The target is a DUF982 domain-containing protein from an unclassified Mesorhizobium; the sequence used may be one domain of it. The site is a largely helical surface, with a hydrophobic patch bordered by charged residues and the N-terminal loop nearby. The binder is an antibody Fv. All structures and binding effects here are model predictions, and experiments might show otherwise.

Target: MTALRRFERPVVVRVGRHSTERIVFDVNEAANILLRDLHRQTERRRVAMDACLQVLRGEAHPPAARRAFVAAALEPKILRSD

Starting Fv: VH: QVQLVQSGAEVKKPGSSVKVSCKASGGSISDFAVSWVRQAPGQGLEWMGWILTYIGSTNYAQKFQGRVIITADESSNTAYMELNSLKSEDTAVYYCAKMNFGFLRDPSGNYLDGLDIWGQGTMVTVSS VL: DIVLTQTPLSLPVSLGDQASISCRSSQSLEDEPFLTSLHWYLQKPGQSPKLLIYKVSNRFSGVPDRFSGSGSGTDFTLKISRVEAEDLGVYFCSQTLLLKSITFGAGTKLELK

Co-folded model of the target and the binder:
Amino acid sequence: MTALRRFERPVVVRVGRHSTERIVFDVNEAANILLRDLHRQTERRRVAMDACLQVLRGEAHPPAARRAFVAAALEPKILRSD
Amino acid sequence: QVQLVQSGAEVKKPGSSVKVSCKASGGSISDFAVSWVRQAPGQGLEWMGWILTYIGSTNYAQKFQGRVIITADESSNTAYMELNSLKSEDTAVYYCAKMNFGFLRDPSGNYLDGLDIWGQGTMVTVSS
Amino acid sequence: DIVLTQTPLSLPVSLGDQASISCRSSQSLEDEPFLTSLHWYLQKPGQSPKLLIYKVSNRFSGVPDRFSGSGSGTDFTLKISRVEAEDLGVYFCSQTLLLKSITFGAGTKLELK
């Protein structure tokens, strides 16, 4: 199924030292942001990354990972739209 | 460049356990996932599981669920695979490998995938 | 689990021959948007496997251009344009589409006639 990783609605965040706007369409991009662009080791980051991995293992569906990613993005205040 | 060095060969009796180590150098083990793959003599490759070390998240192949424990120790930059309740059919070379997720960009923007760096292998012989 | 079927299981060659190895998966490996998670490894005698090709057709660093990969869906091919002695060994295809069940083909032994 080609849409197994896609969010039903994108999440918009600003990341990096220039606050670059990123439109996050899927679990893959969310995992990239969690690993590469969020540098603090926080519980919400860990939970969100685990939720993304569950989708990639075929054990969960994108909505739960999306919700966890939004929660992680709120913590450092990078969330712009969900 | 990351390198993986594994612990030495082991001879074990049935019913015992083995714990193989995999020490990384040239990079932090917390920056990548480690996969474990075994190969019985004259046979093909069989995936056992992986760990994403920065969060301790693991996934085990169904065949090994309940017998395998994969861990990592960031302070020693080492991953471990423990296999319990050993049987003669567990005689194999055990490899650790750096696992890439094809969805992760490296700093150059490339999406590397698969198992790119392998340890030298650890022979585990289970005999009565 | 996704089953990978390699053919042939043994491929005798002379040095300088072209070689072709097939890998067929039990279900499509196509993924959105750019991931087809089918990879090729070479294991030389007495050595660990080494990554040759990832995501169907991408040569890993240091892999000679005589190696090429192709395919889509369920059918994939590794080609060696001119076999050299250092190419002898066992070739495995592998898939990482769903990370809970990573699988390998049974292997193809490339050996001298």

Numbering is sequential along each chain. H: and L: mark the binder's heavy and light chains, and target residues have no prefix. Each variant is compared with the parent, the best design so far.

## Variant 1, CDR-H2

H:L52V shortens a leucine that packs against Met49 and Leu53. Predicted binding is weaker, and no reliable pose emerges. Valine may be too short to reach this hydrophobic patch.

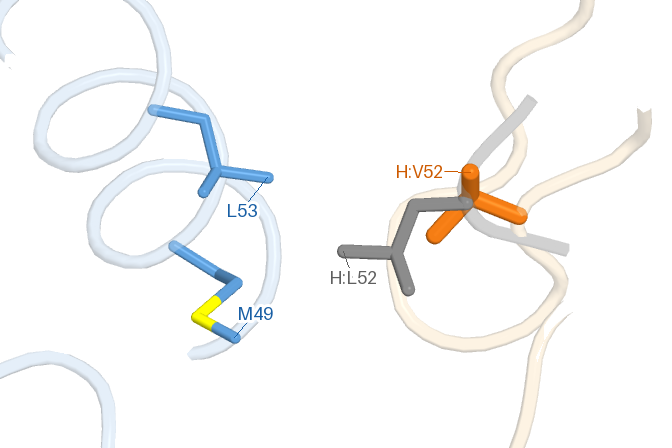
H:L52V beside Met49 and Leu53, with the old side chain gray, the new one orange and target residues blue. These views use one predicted model apiece and draw its polar contacts as dashes; the text counts only contacts that most of the models share.

## Variant 2, CDR-H2 and CDR-H3

H:S57A alters a serine that grazes Asp50, Leu53 and Arg57, while H:F103D replaces a ring lying against Asn28, Ala31 and Leu56. The variant underperforms in silico and cannot be placed with confidence. A carboxylate beside nonpolar Ala31 and Leu56 is plausibly costly, though the changes are not separated.

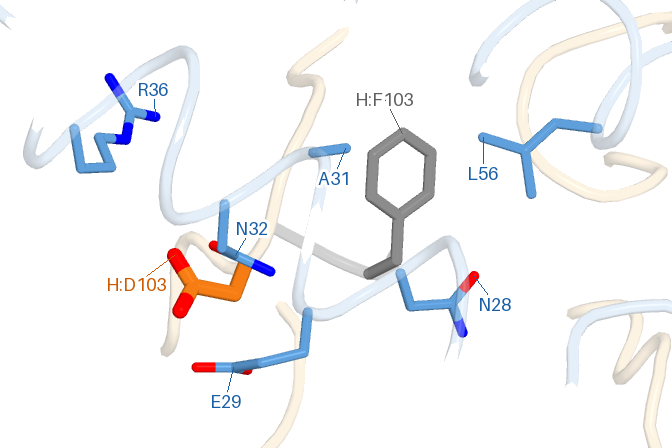
H:F103D near Asn28, Ala31 and Leu56, laid onto the parent's pose.

## Variant 3, CDR-H2 and CDR-H3

H:Y54F removes the hydroxyl from a ring touching Leu35, Arg45 and Met49. H:D113E lengthens an acid with no steady target contact. The modelled interface improves, and both changes enter the parent.

H:Phe54 keeps the same partners and H:Glu113 forms a salt bridge with Arg5. Nearby, H:Phe101 gains contacts with Asn28 and Leu53, while H:Leu104 and H:Arg105 leave Asn32. The less polar ring, the acid's longer reach or both could account for the gain.

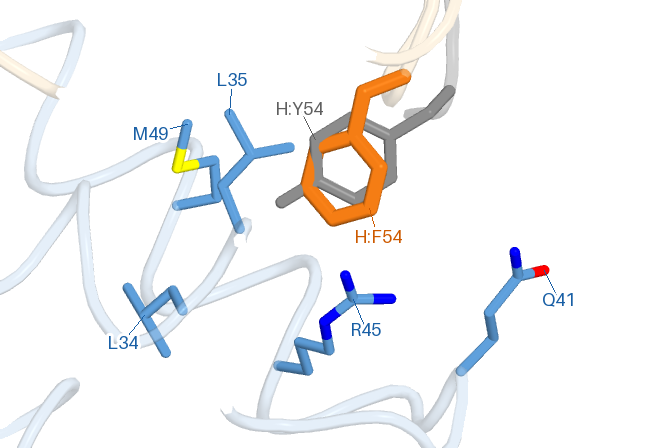
H:Y54F among Leu35, Arg45 and Met49.

## Variant 4, CDR-H3

H:F101W enlarges a ring that rests on Leu53 and whose backbone hydrogen-bonds to Asn28. The calculation disfavors it and leaves the docking uncertain. The indole may be too bulky for this space.

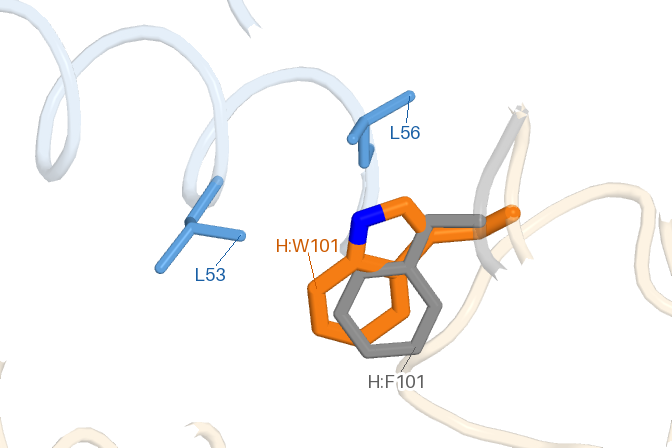
H:F101W beside Leu53 and Leu56.

## Variant 5, CDR-H2

H:F54Y restores the hydroxyl near Leu35, Arg45 and Met49, and H:S57K replaces a serine now hydrogen-bonded to Arg57. Predicted binding is much weaker, with no dependable pose. Lysine could repel Arg57, and the hydroxyl may add a desolvation cost.

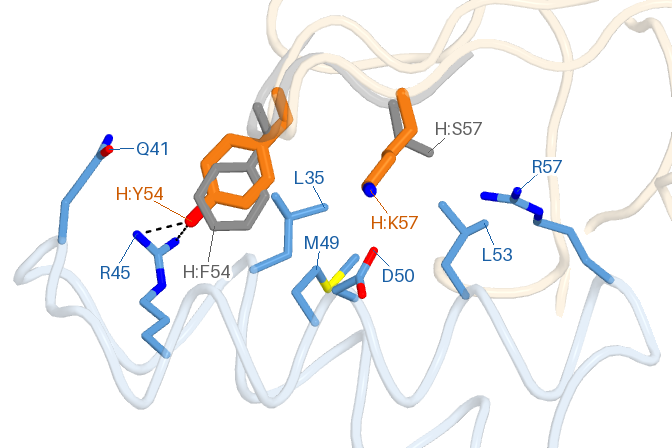
H:F54Y and H:S57K with Leu35, Arg45, Met49 and Arg57.

## Variant 6, CDR-H2 and CDR-L1

H:W50F shrinks a ring lying on Arg57. L:D31F replaces an aspartate that touches Ala3, hydrogen-bonds to the Leu4 backbone and pairs with Arg5. The changes are expected to reduce affinity, and the binding mode is unresolved. Less coverage of Arg57 or a poorly fitting ring at the N-terminal loop could be responsible.

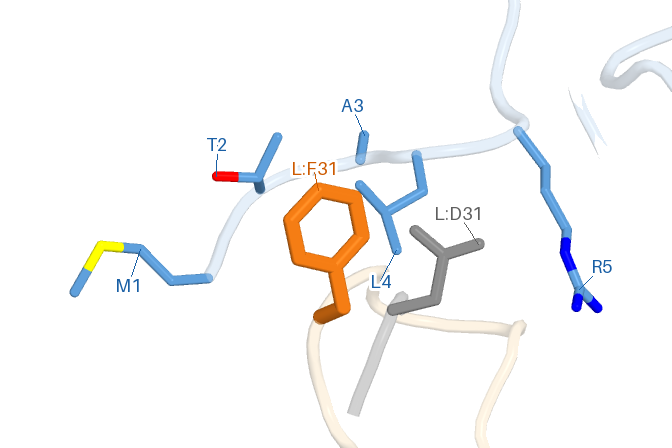
L:D31F near Ala3, Leu4 and Arg5, placed on the parent's pose.

## Variant 7, CDR-H2 and CDR-L3

H:L52A truncates a leucine on Leu53. L:L99M replaces one that packs against Leu56 and shares a backbone hydrogen bond with it. The modelled interface deteriorates.

H:Ala52 has no steady contact, L:Met99 only brushes Leu53 and Arg57, and H:Phe54 loses Arg45. Looser hydrophobic packing is the likely cause, consistent with the earlier valine at H:52.

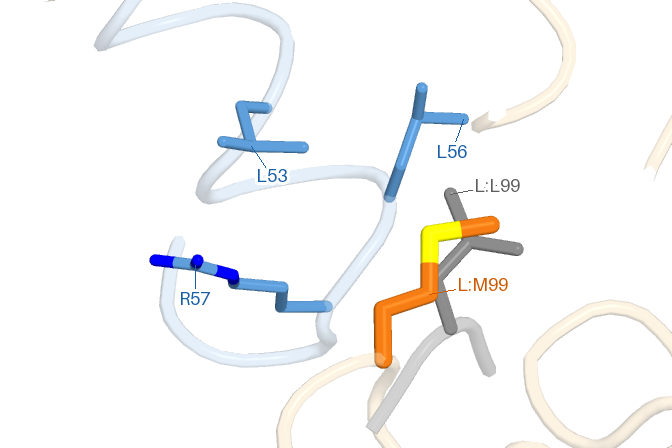
L:L99M beside Leu53, Leu56 and Arg57.

## Variant 8, CDR-L3

L:T96E changes a threonine whose backbone bonds to Arg5, and L:L99W enlarges the leucine on Leu56. The variant underperforms badly in silico and finds no convincing pose. Either larger side chain might displace the loop and break its backbone hydrogen bonds.

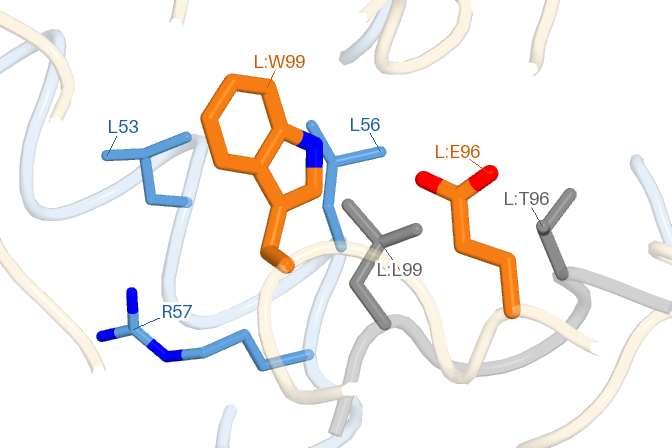
L:L99W and L:T96E, with Leu53, Leu56 and Arg57 drawn.

## Variant 9, CDR-H3 and CDR-L1

H:R105G removes an arginine paired with Glu29, and L:E32Q neutralizes a glutamate touching Ala3 and Arg6. The calculation strongly disfavors the pair and yields no trustworthy complex. Glycine may loosen CDR-H3, while glutamine gives up a charge suited to the basic N-terminal loop.

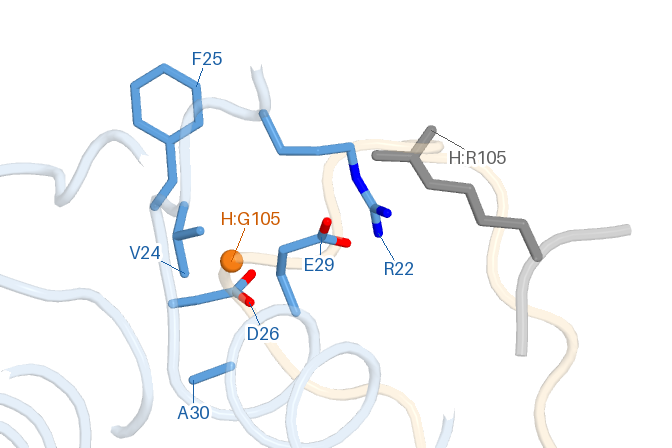
H:R105G near Asp26 and Glu29, overlaid on the parent's pose.

## Variant 10, CDR-L1

L:D31K reverses the charge of the aspartate paired with Arg5, and L:E32Y replaces the glutamate against Ala3 and Arg6. Predicted binding is far weaker, and the Fv has no well-defined placement. Losing both acids and adding a lysine beside these arginines probably creates repulsion.

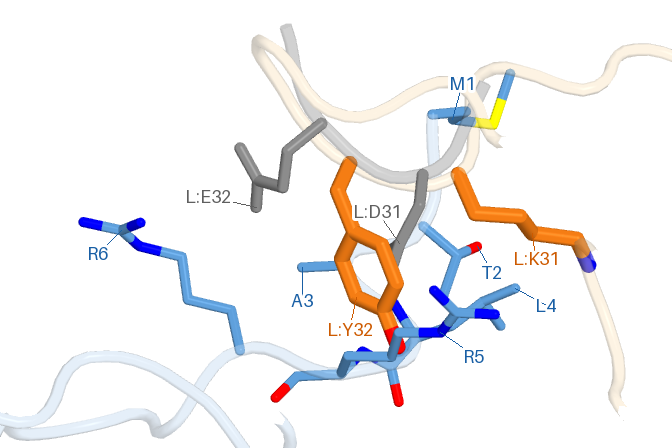
L:D31K and L:E32Y near Ala3, Arg5 and Arg6, laid onto the parent's pose.

## Variant 11, CDR-H3 and CDR-L1

H:L104F puts a ring in place of a leucine on Arg36. L:D31I replaces the aspartate that engages Ala3, Leu4 and Arg5. The variant outperforms the parent in silico by a wide margin, and both changes are kept.

H:Phe104 only skims Asn32 and Arg36, and L:Ile31 has little contact with Leu4 or Arg5, so direct contacts do not explain the gain. A shift in pose may: H:Tyr111 now hydrogen-bonds to Asp26, and L:Glu32 to the Leu4 backbone, although H:Leu52 loosens from Leu53. The salt bridge from L:Asp31 appears dispensable.

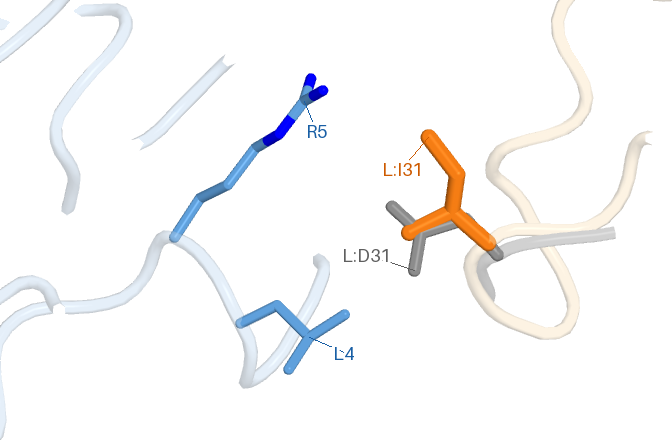
L:D31I beside Leu4 and Arg5, with the old binder laid onto the new pose.

## Variant 12, CDR-H3

H:F103V shrinks a ring contacting Ala31, Leu35, Met49 and Leu56. H:Y111T replaces a tyrosine that bonds to Asp26 and rests on Asn28. The pair is expected to reduce affinity sharply, and no credible pose remains. Both shorter side chains probably fall short of their partners.

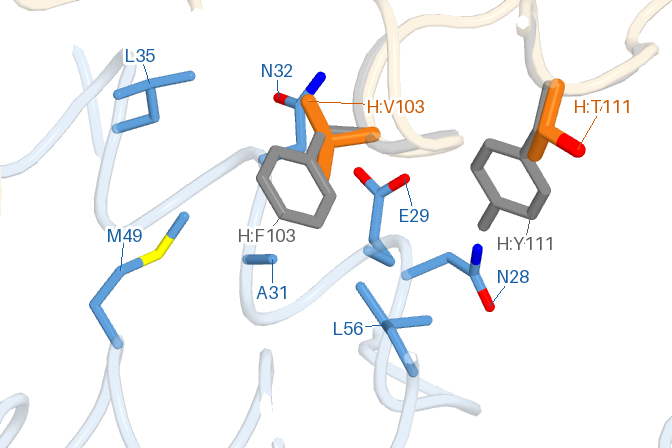
H:F103V and H:Y111T, with Ala31, Leu35, Met49 and Leu56 drawn.

## Variant 13, CDR-H3

H:F101N swaps the ring on Leu53 for a small amide. The modelled interface deteriorates markedly. H:Asn101 makes no lasting contact, and H:Ile55 loses Arg46 and Asp50, though H:Phe103 picks up Leu53. Together with the tryptophan result, this suggests a need for a nonpolar group of about phenylalanine's size.

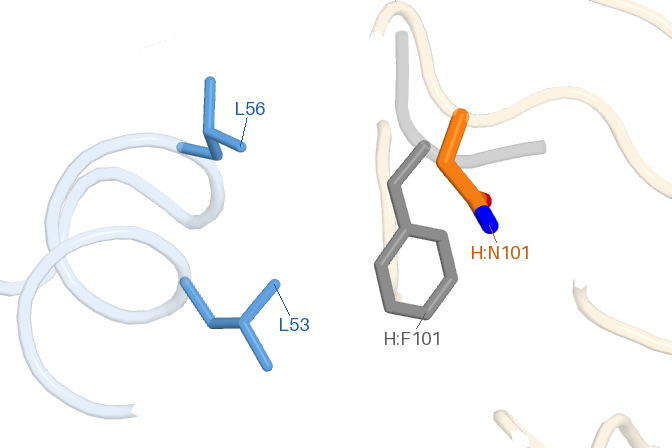
H:F101N beside Leu53 and Leu56.

## Variant 14, CDR-H2

H:L52F enlarges a leucine that now only grazes Leu53. Predicted binding is stronger, and the variant becomes the parent.

H:Phe52 packs against Met49, probably filling space that the smaller side chains leave open. The gain comes even though H:Arg105 loses its salt bridge to Glu29 and L:Leu99 leaves Leu56.

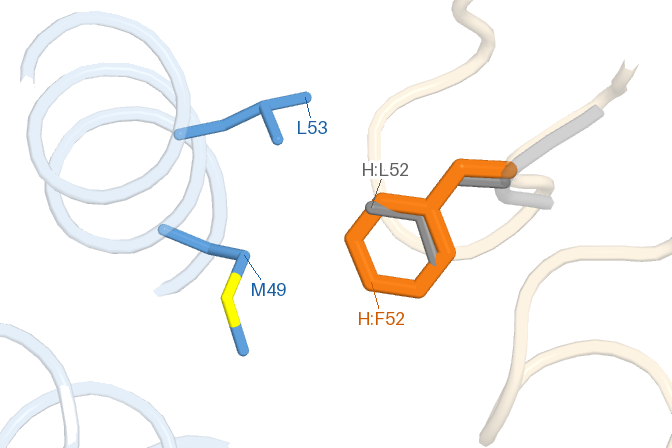
H:L52F beside Met49 and Leu53.

## Variant 15, CDR-H1 and CDR-L3

H:D31L replaces an aspartate against Leu35, and L:L98M a leucine against Arg57. The variant is heavily disfavored by the calculation.

H:Leu31 makes no steady contact, whereas L:Met98 spreads across Leu4, Arg57 and Gly58. H:Tyr111 loses Asp26, and the L:Leu99 backbone loses its bond to Arg57. The new packing may come with a shift that sacrifices these polar anchors.

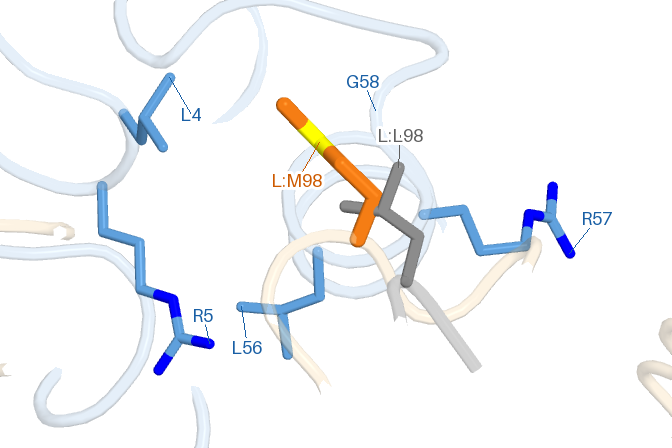
L:L98M among Leu4, Arg57 and Gly58.

## Variant 16, CDR-H2 and CDR-L3

H:F54Y adds a hydroxyl to the ring on Leu34, Leu35, Arg45 and Met49. L:K100I replaces a lysine that pairs with Glu59 and bonds to the Arg57 backbone, despite their like charges. Predicted binding is much weaker.

H:Tyr54 hydrogen-bonds to Gln41 and the Leu34 backbone but no longer packs on Leu34 or Arg45. L:Ile100 merely brushes Arg57. The new bonds apparently do not repay the lost packing and the lysine's polar contacts.

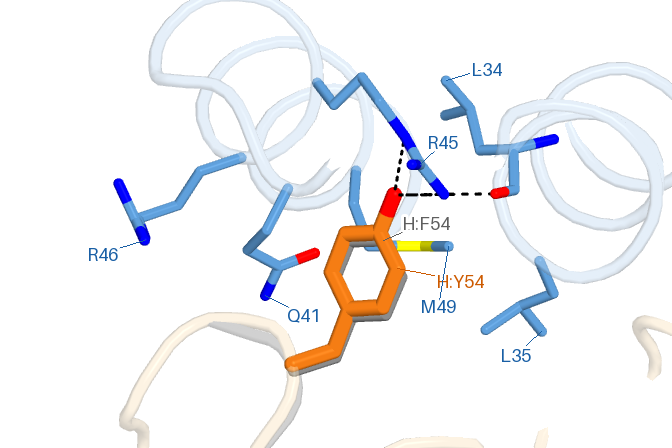
H:F54Y with Leu34, Leu35, Gln41, Arg45 and Met49.

## Variant 17, CDR-H3

H:F101H makes the ring on Leu53 polar, and H:G102Q adds a side chain to a glycine whose backbone bonds to Asn28. The variant falls far behind the parent in silico, with its pose undetermined. Histidine probably suits Leu53 poorly, and glutamine may strain the loop.

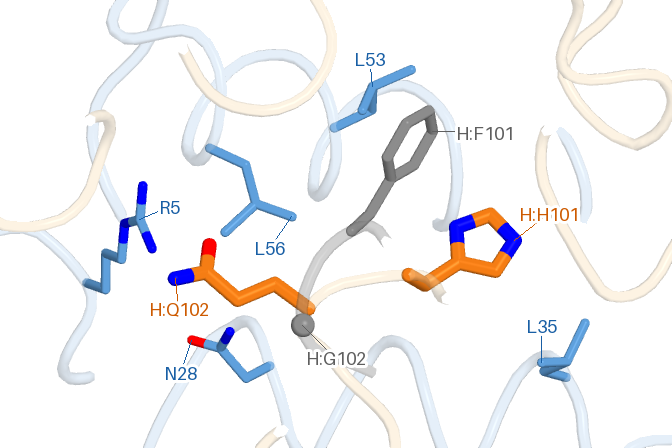
H:F101H and H:G102Q near Asn28, Leu53 and Leu56, placed on the parent's pose.

## Variant 18, CDR-H3

H:G102L changes the same glycine at Asn28, and H:F104Y adds a hydroxyl to a ring now packed against Asn32, Leu35 and Arg36. The changes are expected to reduce affinity.

H:Leu102 keeps the backbone bond, but H:Tyr104 retains only Arg36. H:Tyr111 moves from Asp26 to Glu29, and L:Glu32 replaces H:Glu113 as the partner of Arg5. The loop seems to rearrange unfavorably, even though H:Arg105 regains Glu29.

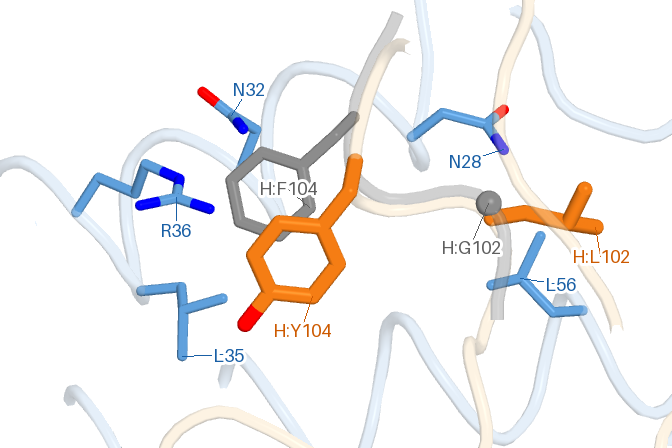
H:F104Y and H:G102L with Asn28, Asn32, Leu35 and Arg36.

## Final design

Variant 14 is the best overall, carrying H:L52F, H:Y54F, H:L104F, H:D113E and L:D31I. Its interface is modelled with confidence, and its predicted binding is much stronger than that of the starting Fv.

Final Fv: VH: QVQLVQSGAEVKKPGSSVKVSCKASGGSISDFAVSWVRQAPGQGLEWMGWIFTFIGSTNYAQKFQGRVIITADESSNTAYMELNSLKSEDTAVYYCAKMNFGFFRDPSGNYLEGLDIWGQGTMVTVSS VL: DIVLTQTPLSLPVSLGDQASISCRSSQSLEIEPFLTSLHWYLQKPGQSPKLLIYKVSNRFSGVPDRFSGSGSGTDFTLKISRVEAEDLGVYFCSQTLLLKSITFGAGTKLELK

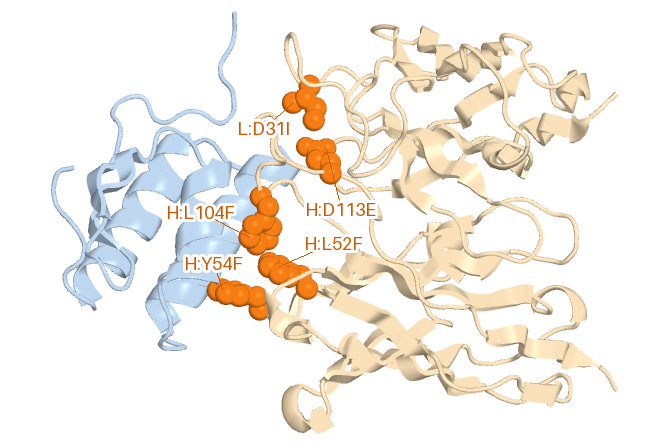
The final complex, with the target pale blue, the binder pale orange and side chains that differ from the start as orange spheres.

## What the target wants

The predictions favor phenylalanines over the hydrophobic patch: H:52 on Met49, H:54 on Leu34, Leu35 and Met49, H:101 on Leu53, H:103 on Ala31, Met49 and Leu56, and H:104 on Leu35 and Arg36. The evidence is clearest at H:52 and H:101, where changes were tested alone.

Around this patch, the favored design keeps glycine at H:102 beside Asn28, tyrosine at H:111 for Asp26, and glutamates at H:113 and L:32 facing the N-terminal loop. Leucines at L:98 and L:99 cover Arg57, and lysine at L:100 meets Glu59.

The calculations argue against smaller side chains at H:52 and H:103, and against polar or oversized ones at H:101. More tentatively, since these came in pairs, they disfavor tyrosine at H:54 or H:104 and new lysines facing Arg5 or Arg57. Some salt bridges appear expendable, so an extra polar contact is unlikely to be worth disturbing the aromatic packing.